# Shaping a minibinder against a bacterial monooxygenase

The target is antibiotic biosynthesis monooxygenase from Labrenzia sp. VG12.

Target sequence: MFAVTVLFQIKEGQMDAFMPLMIDNAQASMRLEPGCRQFDVCCDAARPHDVFLYEIYDDEAAFKAHLQTAHFLSFDAAVADMIREKTVRTYLQVAQ

Starting minibinder: MYDLRELLSGLSDAERKAVVHWLNNNGMEVEVIEEDGTMHIYILNADPETLERVLRELRRFIRSIRRYFRARRAAQ

Here is the predicted structure of the unmutated complex.
């Protein structure tokens, strides 16, 4: 398994526009990608502009395939101007 | 042409823009008309079977959006 974490820090006033698009991408990833095992979108009121993603793929190749999907490319383009900062980390080992 | 007015009732403009984005990603041709500050969305030229499937999936998406904003308001 291959894990990906993403922390989005969203621009002030953009969360209401960002979150429906993020939910669409998460649901499309689970529905359309056999190699996507888990896609969680996490929020906390204590950090109202943070959105944390926890993603599990079959392997790194499945994650790279995700980056080529129409639903990801569409999401990425649509939210580009809403994001103050994006931090991505990948993990080659997942213990469950 | 299919009018989405009832389905989108109570959604903000940001949420309605996300519905347009969703519809485009799901292969639908849409027309957007802004009238009296309200965004109206119409699905163009879909056969009945495609339209029925798309509306079912769209209702699921809208429910997820409504659930998120309800939870967000409750946490404030």
């Amino acid at each position: 398994m291959f894990a990906v974490t993403v922390l989005f820090q969203i621009k002030e006033g953009q969360m209401d526009a960002f979150m429906p698009l993020m939910i669409d991408n998460a649901q499309a990833s689970m529905r359309l990608e056999p190699g996507c095992r888990q896609f969680d979108v996490c929020c906390d009121a204590a950090r109202p502009h943070d959105v944390f993603l926890y993603e599990i793929y079959d392997d790194e190749a499945a994650f790279k395939a995700h980056l080529q999907t129409a639903h990801f490319l569409s999401f990425d383009a649509a939210v580009a101007d809403m994001i103050r900062e994006k931090t991505v980390r990948t993990y080659l080992q997942v213990a469950q | 042409m299919y009018d989405l007015r009832e389905l989108l009732s109570g959604l903000s403009d940001a949420e309605r823009k996300a519905v347009v984005h969703w519809l485009n990603n799901n292969g639908m041709e849409v027309e957007v008309i802004e009238e009296d500050g309200t965004m109206h969305i119409y699905i163009l030229n879909a056969d009945p079977e495609t339209l029925e499937r798309v509306l079912r999936e769209l209702r699921r998406f809208i429910r997820s959006i409504r659930r998120y904003f309800r939870a967000r308001r409750a946490a404030q």

All structures and binding effects here are computed rather than measured, and the predictions may be mistaken.

## Edges and hydrophobic center

The first mutant carries R60N, in the binder's second helix, where Arg60 has no lasting contact with the target. The modelled interface is essentially unchanged. Asn60 only grazes the target's Gln27, so the position seems to contribute little. The starting design remains the baseline, the best design so far.

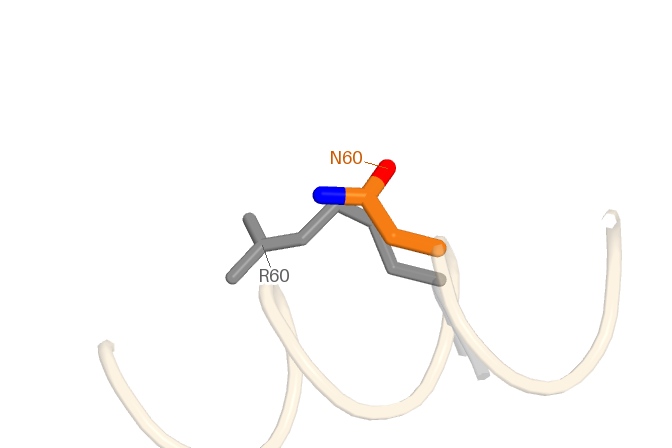
The R60N swap, with no target residue near enough to draw; close-ups show the old side chain in gray, the new one in orange and target residues in blue. Each close-up shows one of several predicted models, with close polar atoms joined by dashes; only those that persist from model to model count as bonds in the text.

In the binder's first helix, E15Q replaces a glutamate that brushes the target's Pro20. The modelled interface improves, and this mutant becomes the baseline. Gln15 touches Pro20 just as lightly, but the binder's Ala14 now reaches the target's Asp16, and its Tyr68 reaches Cys43. Removing a negative charge near Asp16 probably eases repulsion.

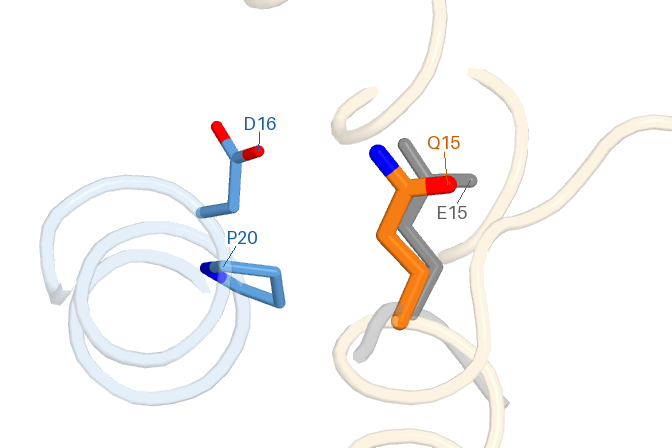
The E15Q swap beside the target's Asp16 and Pro20.

F69P removes a second-helix ring that rests against the target's Asp16 and Pro20. This mutant is strongly disfavored by the calculation, which no longer places the binder reliably. Proline lacks the ring's reach and has no backbone NH to hydrogen-bond within a helix, so both packing and helix shape may suffer.

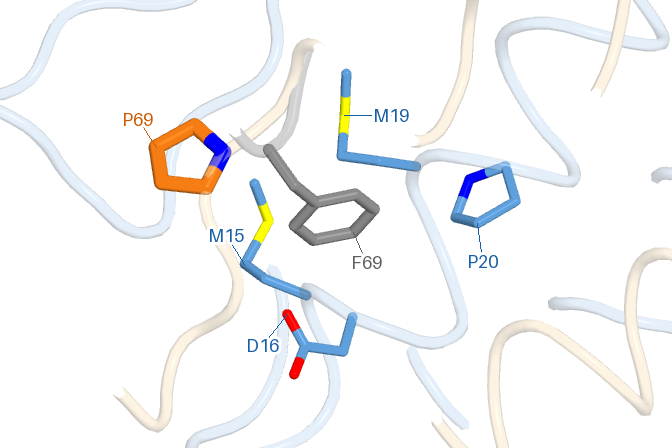
The F69P swap with the target's Met15, Asp16, Met19 and Pro20.

Q15H exchanges the binder's glutamine, which skims the target's Pro20, for histidine. The mutant ranks level with the baseline, so Gln15 stays. His15 lightly touches Asp16 and Pro20, and the binder's Phe69 gains the target's Met19. Meanwhile the binder's Ala18 loses Leu21, and its Arg72 loses a salt bridge to Asp16. Histidine is mostly uncharged, so the tie fits the idea that avoiding negative charge is what counts here.

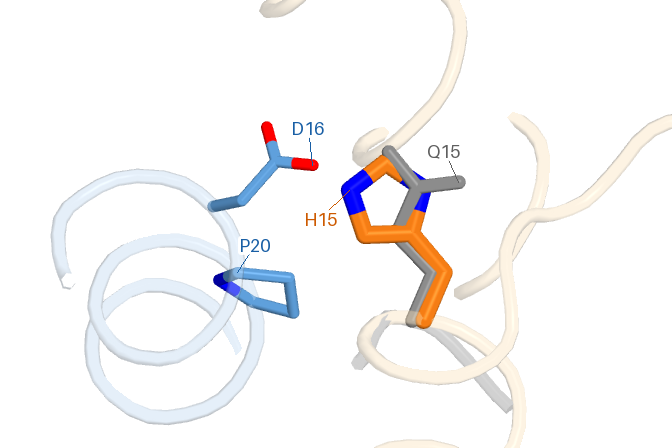
The Q15H swap near the target's Asp16 and Pro20.

Next, I65E alters a second-helix isoleucine that sits against the target's Pro20. The modelled interface deteriorates sharply, leaving no dependable bound arrangement, and Ile65 is retained. A proline ring offers a nonpolar surface, and glutamate pressed against it would likely give up water without finding a partner for its charge.

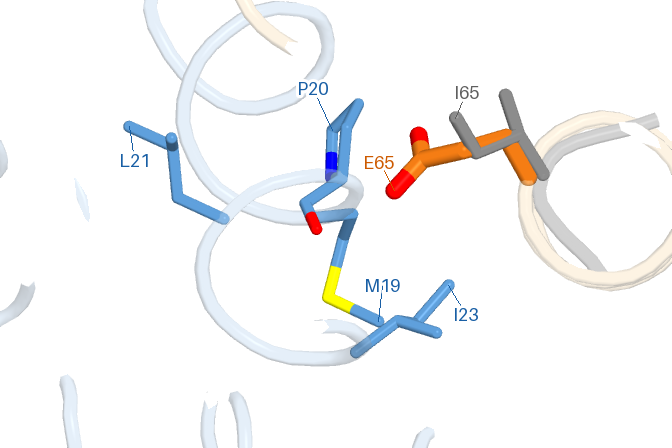
The I65E swap, overlaid on the earlier design's pose, with the target's Met19, Pro20, Leu21 and Ile23.

F61Y adds a hydroxyl to a second-helix ring that lies across the target's Pro20, Ile23 and Asp24. The mutant outperforms the baseline in silico and takes its place. Tyr61 keeps the packing with Ile23 and Asp24 and forms a hydrogen bond to the backbone of Pro20. That bond plausibly outweighs two lost contacts, from the binder's Ala14 to Asp16 and from its Ala18 to Leu21.

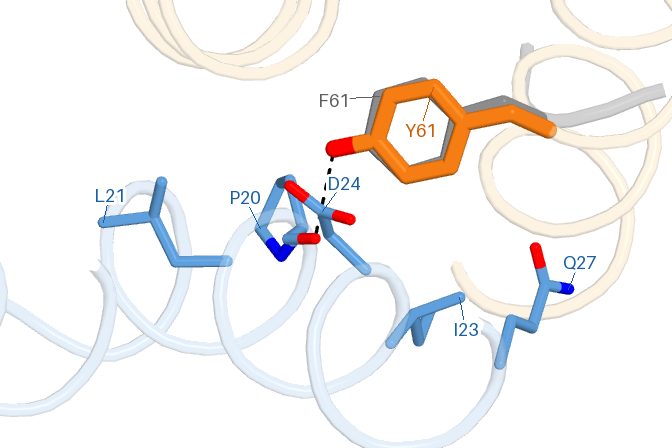
The F61Y swap among the target's Pro20, Leu21, Ile23, Asp24 and Gln27.

## Side chains around the rim

R60N is now tried alongside Gln15 and Tyr61, with the binder's Arg60 still lacking a persistent partner on the target. The calculation shows no real preference, and the baseline stands. Asn60 again just reaches the target's Gln27, apparently too faintly to matter.

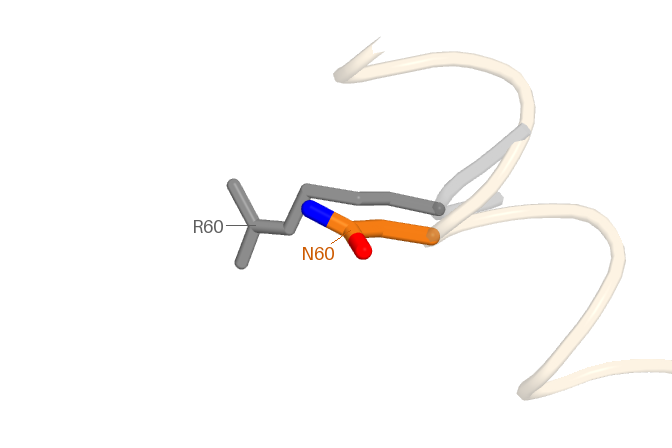
The R60N swap, with no target residue close enough to show.

E57D shortens a second-helix glutamate that makes glancing contact with the target's Arg31. The ranking holds steady, so the swap is not adopted. Asp57 keeps the charge but has no regular contact with the target. Opposite charges at an exposed edge are screened by water, which may be why losing this touch costs so little.

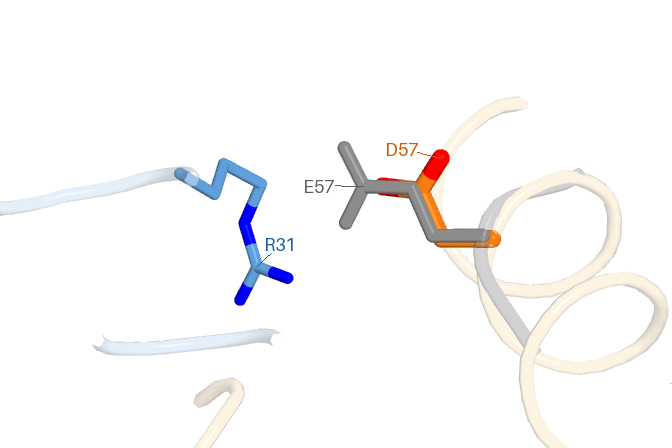
The E57D swap near the target's Arg31.

Two swaps come together in Q15E and R66K. The binder's Gln15 brushes the target's Pro20, while Arg66, in the second helix, does not engage the target. This mutant ranks lower and is set aside. Glu15 still brushes Pro20 and Lys66 remains unengaged, so the contacts offer no explanation. Restored negative charge near the target's Asp16 is the likelier cause, given the earlier result with E15Q alone, though a share for R66K cannot be excluded.

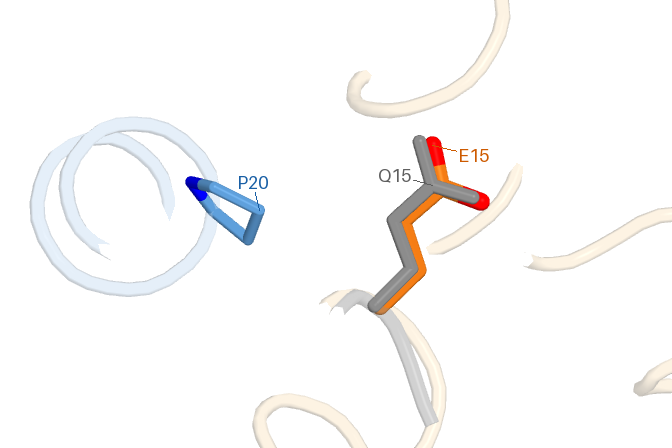
The Q15E swap beside the target's Pro20.

## The second helix against the target

Y68L replaces a binder tyrosine that spans the target's Met19, Ile23 and the loop residue Cys43. The mutant underperforms badly in silico, and Tyr68 stays. Leu68 holds Met19 and Ile23 but misses Cys43. The binder's Ser64 gains Ile23 and its Ala75 gains Ala45, yet in the first helix His21 loses its packing with the target's Ser74 and Asn25 loses its hydrogen bond to that serine. The smaller side chain may let the whole binder shift, loosening a distant part of the interface.

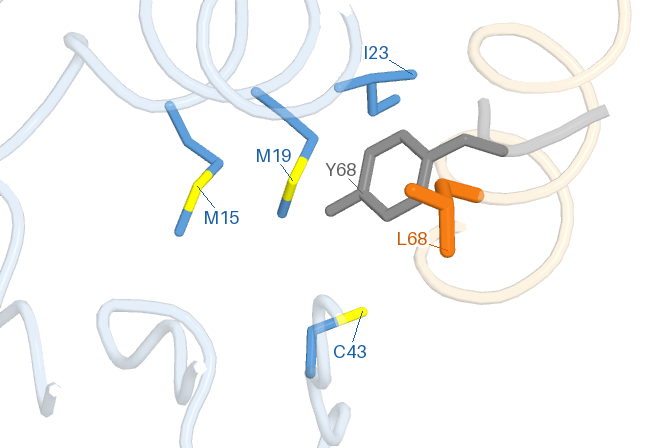
The Y68L swap with the target's Met15, Met19, Ile23 and Cys43.

With Y61R, the binder gives up the ring that contacts the target's Ile23 and Asp24 and hydrogen-bonds to the Pro20 backbone. The result ranks far lower, with no trustworthy placement of the binder. Arginine might look like a good partner for Asp24, but a flexible, charged chain probably cannot replace the flat surface that phenylalanine and tyrosine both supply.

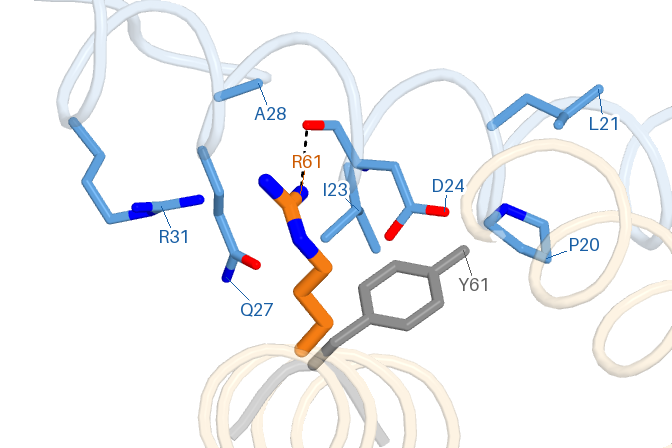
The Y61R swap with the target's Pro20, Leu21, Ile23, Asp24, Gln27, Ala28 and Arg31.

F69I puts a branched aliphatic side chain in place of the binder ring that covers the target's Asp16 and Pro20. It is disfavored by the calculation, so Phe69 is kept. Ile69 makes no sustained contact, and the binder's Tyr68 loses Cys43. New hydrogen bonds from the binder's Ser12 and Gln15 to Asp16, and packing between its Ala18 and Leu21, do not make up the difference. Hydrophobicity alone seems insufficient without the ring's reach.

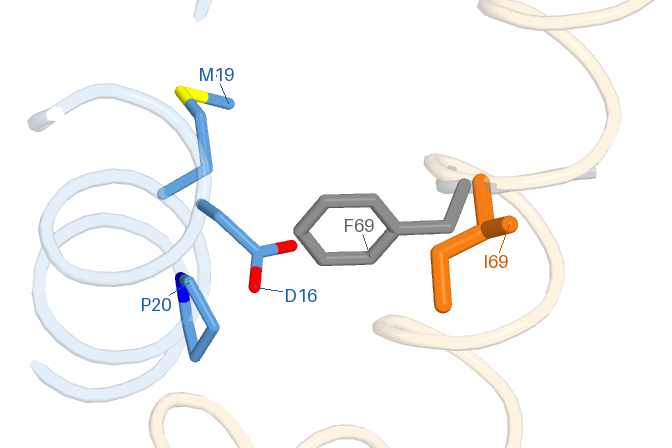
The F69I swap facing the target's Asp16, Met19 and Pro20.

S64E lengthens and charges a binder serine that hydrogen-bonds to the target's Gln27. The modelled interface deteriorates greatly, and the baseline is unchanged. Glu64 loses the bond and only skims Ile23 and Gln27, while the binder's Tyr68 comes off Ile23. The space probably suits a short side chain, and a charge beside nonpolar Ile23 may add to the cost.

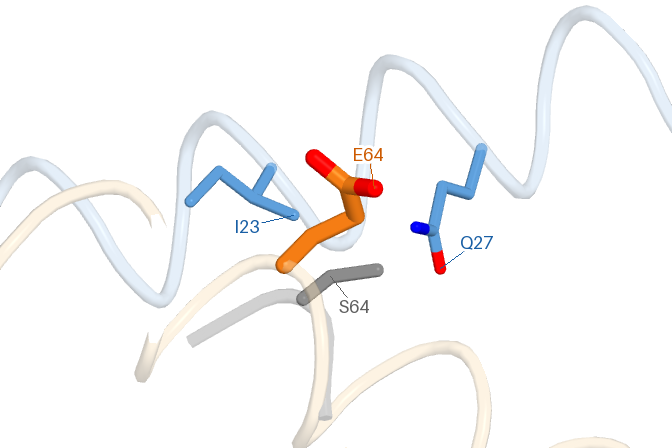
The S64E swap beside the target's Ile23 and Gln27.

## Both helices and the patch around the target's Asp16

A14V arrives together with R60N. Ala14, in the binder's first helix, rests on the target's Ala17, and Arg60 has no stable partner. The pair is favored by the calculation and forms the new baseline. Val14 covers both Asp16 and Ala17, while Asn60 grazes Gln27. The binder's Asn25 gains a hydrogen bond to Asp24, although its Tyr68 loses Ile23 and Cys43. Because R60N alone made no difference on the same baseline, valine is the probable source of the gain, perhaps by filling space that alanine leaves open.

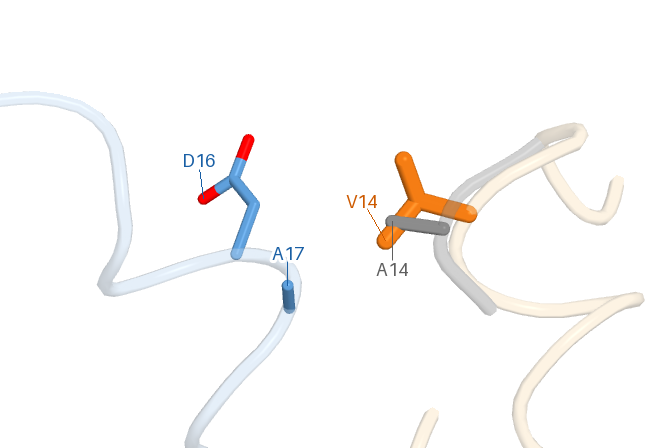
The A14V swap against the target's Asp16 and Ala17.

V14L and Y61K then change both helices. The binder's Val14 lies against the target's Asp16 and Ala17, and its Tyr61 contacts Pro20, Ile23 and Asp24, with a hydrogen bond to the Pro20 backbone. The mutant ranks much lower and is dropped, its position on the target too uncertain to give contacts. Lysine may fail as arginine did, by removing the ring. Leucine is never tried alone, so its effect is unknown.

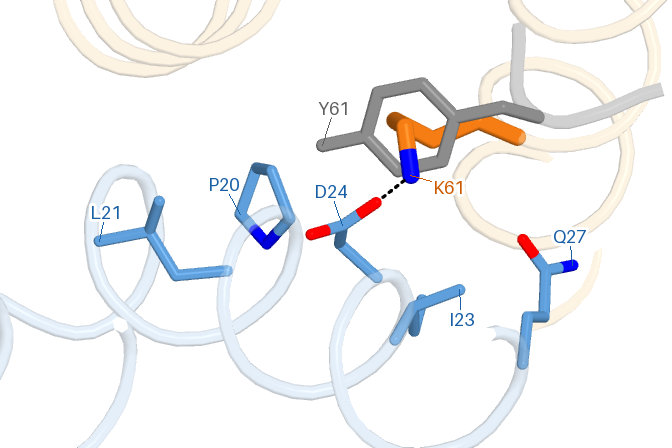
The Y61K swap among the target's Pro20, Leu21, Ile23, Asp24 and Gln27.

F69Y and A75S each add a hydroxyl to the second helix. The binder's Phe69 leans on the target's Asp16 and Pro20, and its Ala75 lightly meets Ala45. This mutant underperforms in silico and is not carried forward. Tyr69 stays against Asp16 and hydrogen-bonds to its backbone but leaves Pro20, while Ser75 keeps the faint touch with Ala45. Losing Pro20 may cost more than the bond returns, although the two swaps cannot be separated.

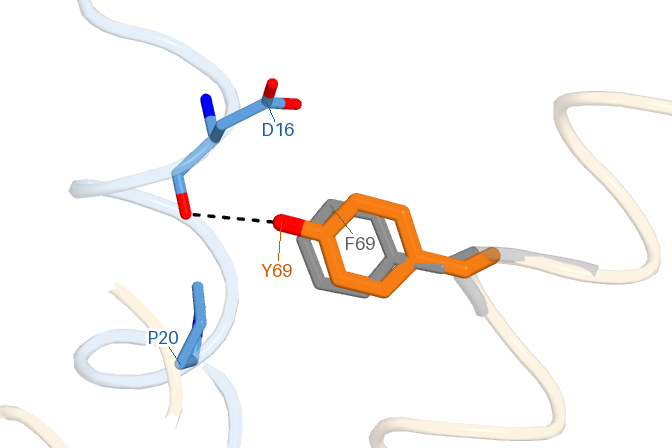
The F69Y swap with the target's Asp16 and Pro20.

S64Q and R72Q alter two polar links, the hydrogen bond from the binder's Ser64 to the target's Gln27 and the salt bridge from its Arg72 to Asp16. The modelled interface deteriorates, so the baseline holds. Gln64 only skims Ile23 and Gln27, much as glutamate did, and Gln72 just brushes Asp16. Both links are gone, and either loss could account for the decline.

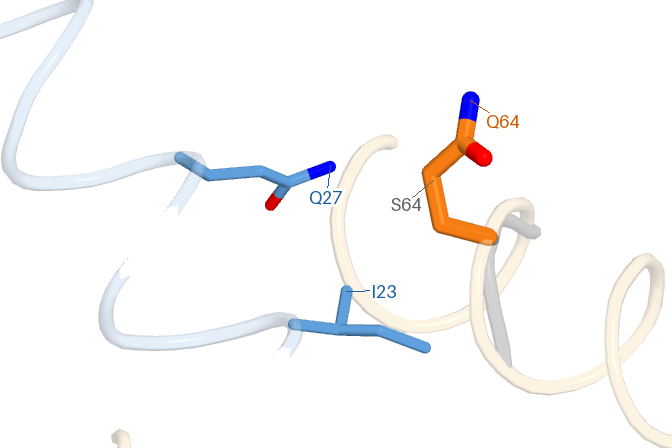
The S64Q swap near the target's Ile23 and Gln27.

## What the target wants from a binder

The best design carries A14V, E15Q, R60N and F61Y. It ranks far higher than the starting design, and its interface is predicted with confidence.

Final minibinder: MYDLRELLSGLSDVQRKAVVHWLNNNGMEVEVIEEDGTMHIYILNADPETLERVLRELRNYIRSIRRYFRARRAAQ

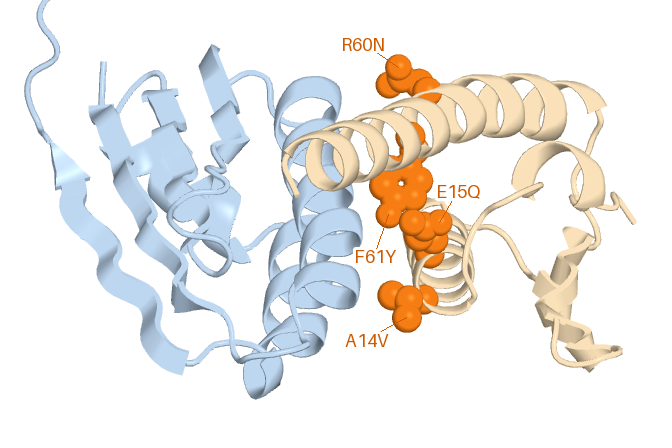
The final complex, with the target in pale blue, the binder in pale orange and side chains that differ from the start as orange spheres.

The predictions favor a nonpolar, largely aromatic face on the binder's second helix, set against the target helix that bears Met19, Pro20 and Ile23. Binder position 61 does best as tyrosine, which combines ring packing with a hydrogen bond to the target's backbone. Ile65 and Phe69 cover Pro20, and Tyr68 supplies a large ring over Met19. Beside them, the calculation prefers a small polar residue, Ser64, for the target's Gln27. The binder's Arg72 pairs with Asp16, though its value is not tested alone.

On the binder's first helix, the predictions favor valine at 14 and an uncharged residue, glutamine or histidine, at 15. In the final model, the binder's Ala18 meets Pro20, Trp22 meets Asp24, and His21 contacts Leu21 and hydrogen-bonds to Ser74. Its Asn25 bonds to Asp24 and Ser74, and Asn26 to Arg31. None of these latter positions is swapped, so their preferences remain open. Binder positions 57 and 60 tolerate the swaps tried.

The predictions argue against glutamate at binder positions 15, 64 and 65, against long positive side chains at 61, and against giving up the rings at 68 and 69, whether for a smaller hydrophobic residue or, at 69, for proline. An added hydrogen bond appears to help when the packing around it is largely preserved.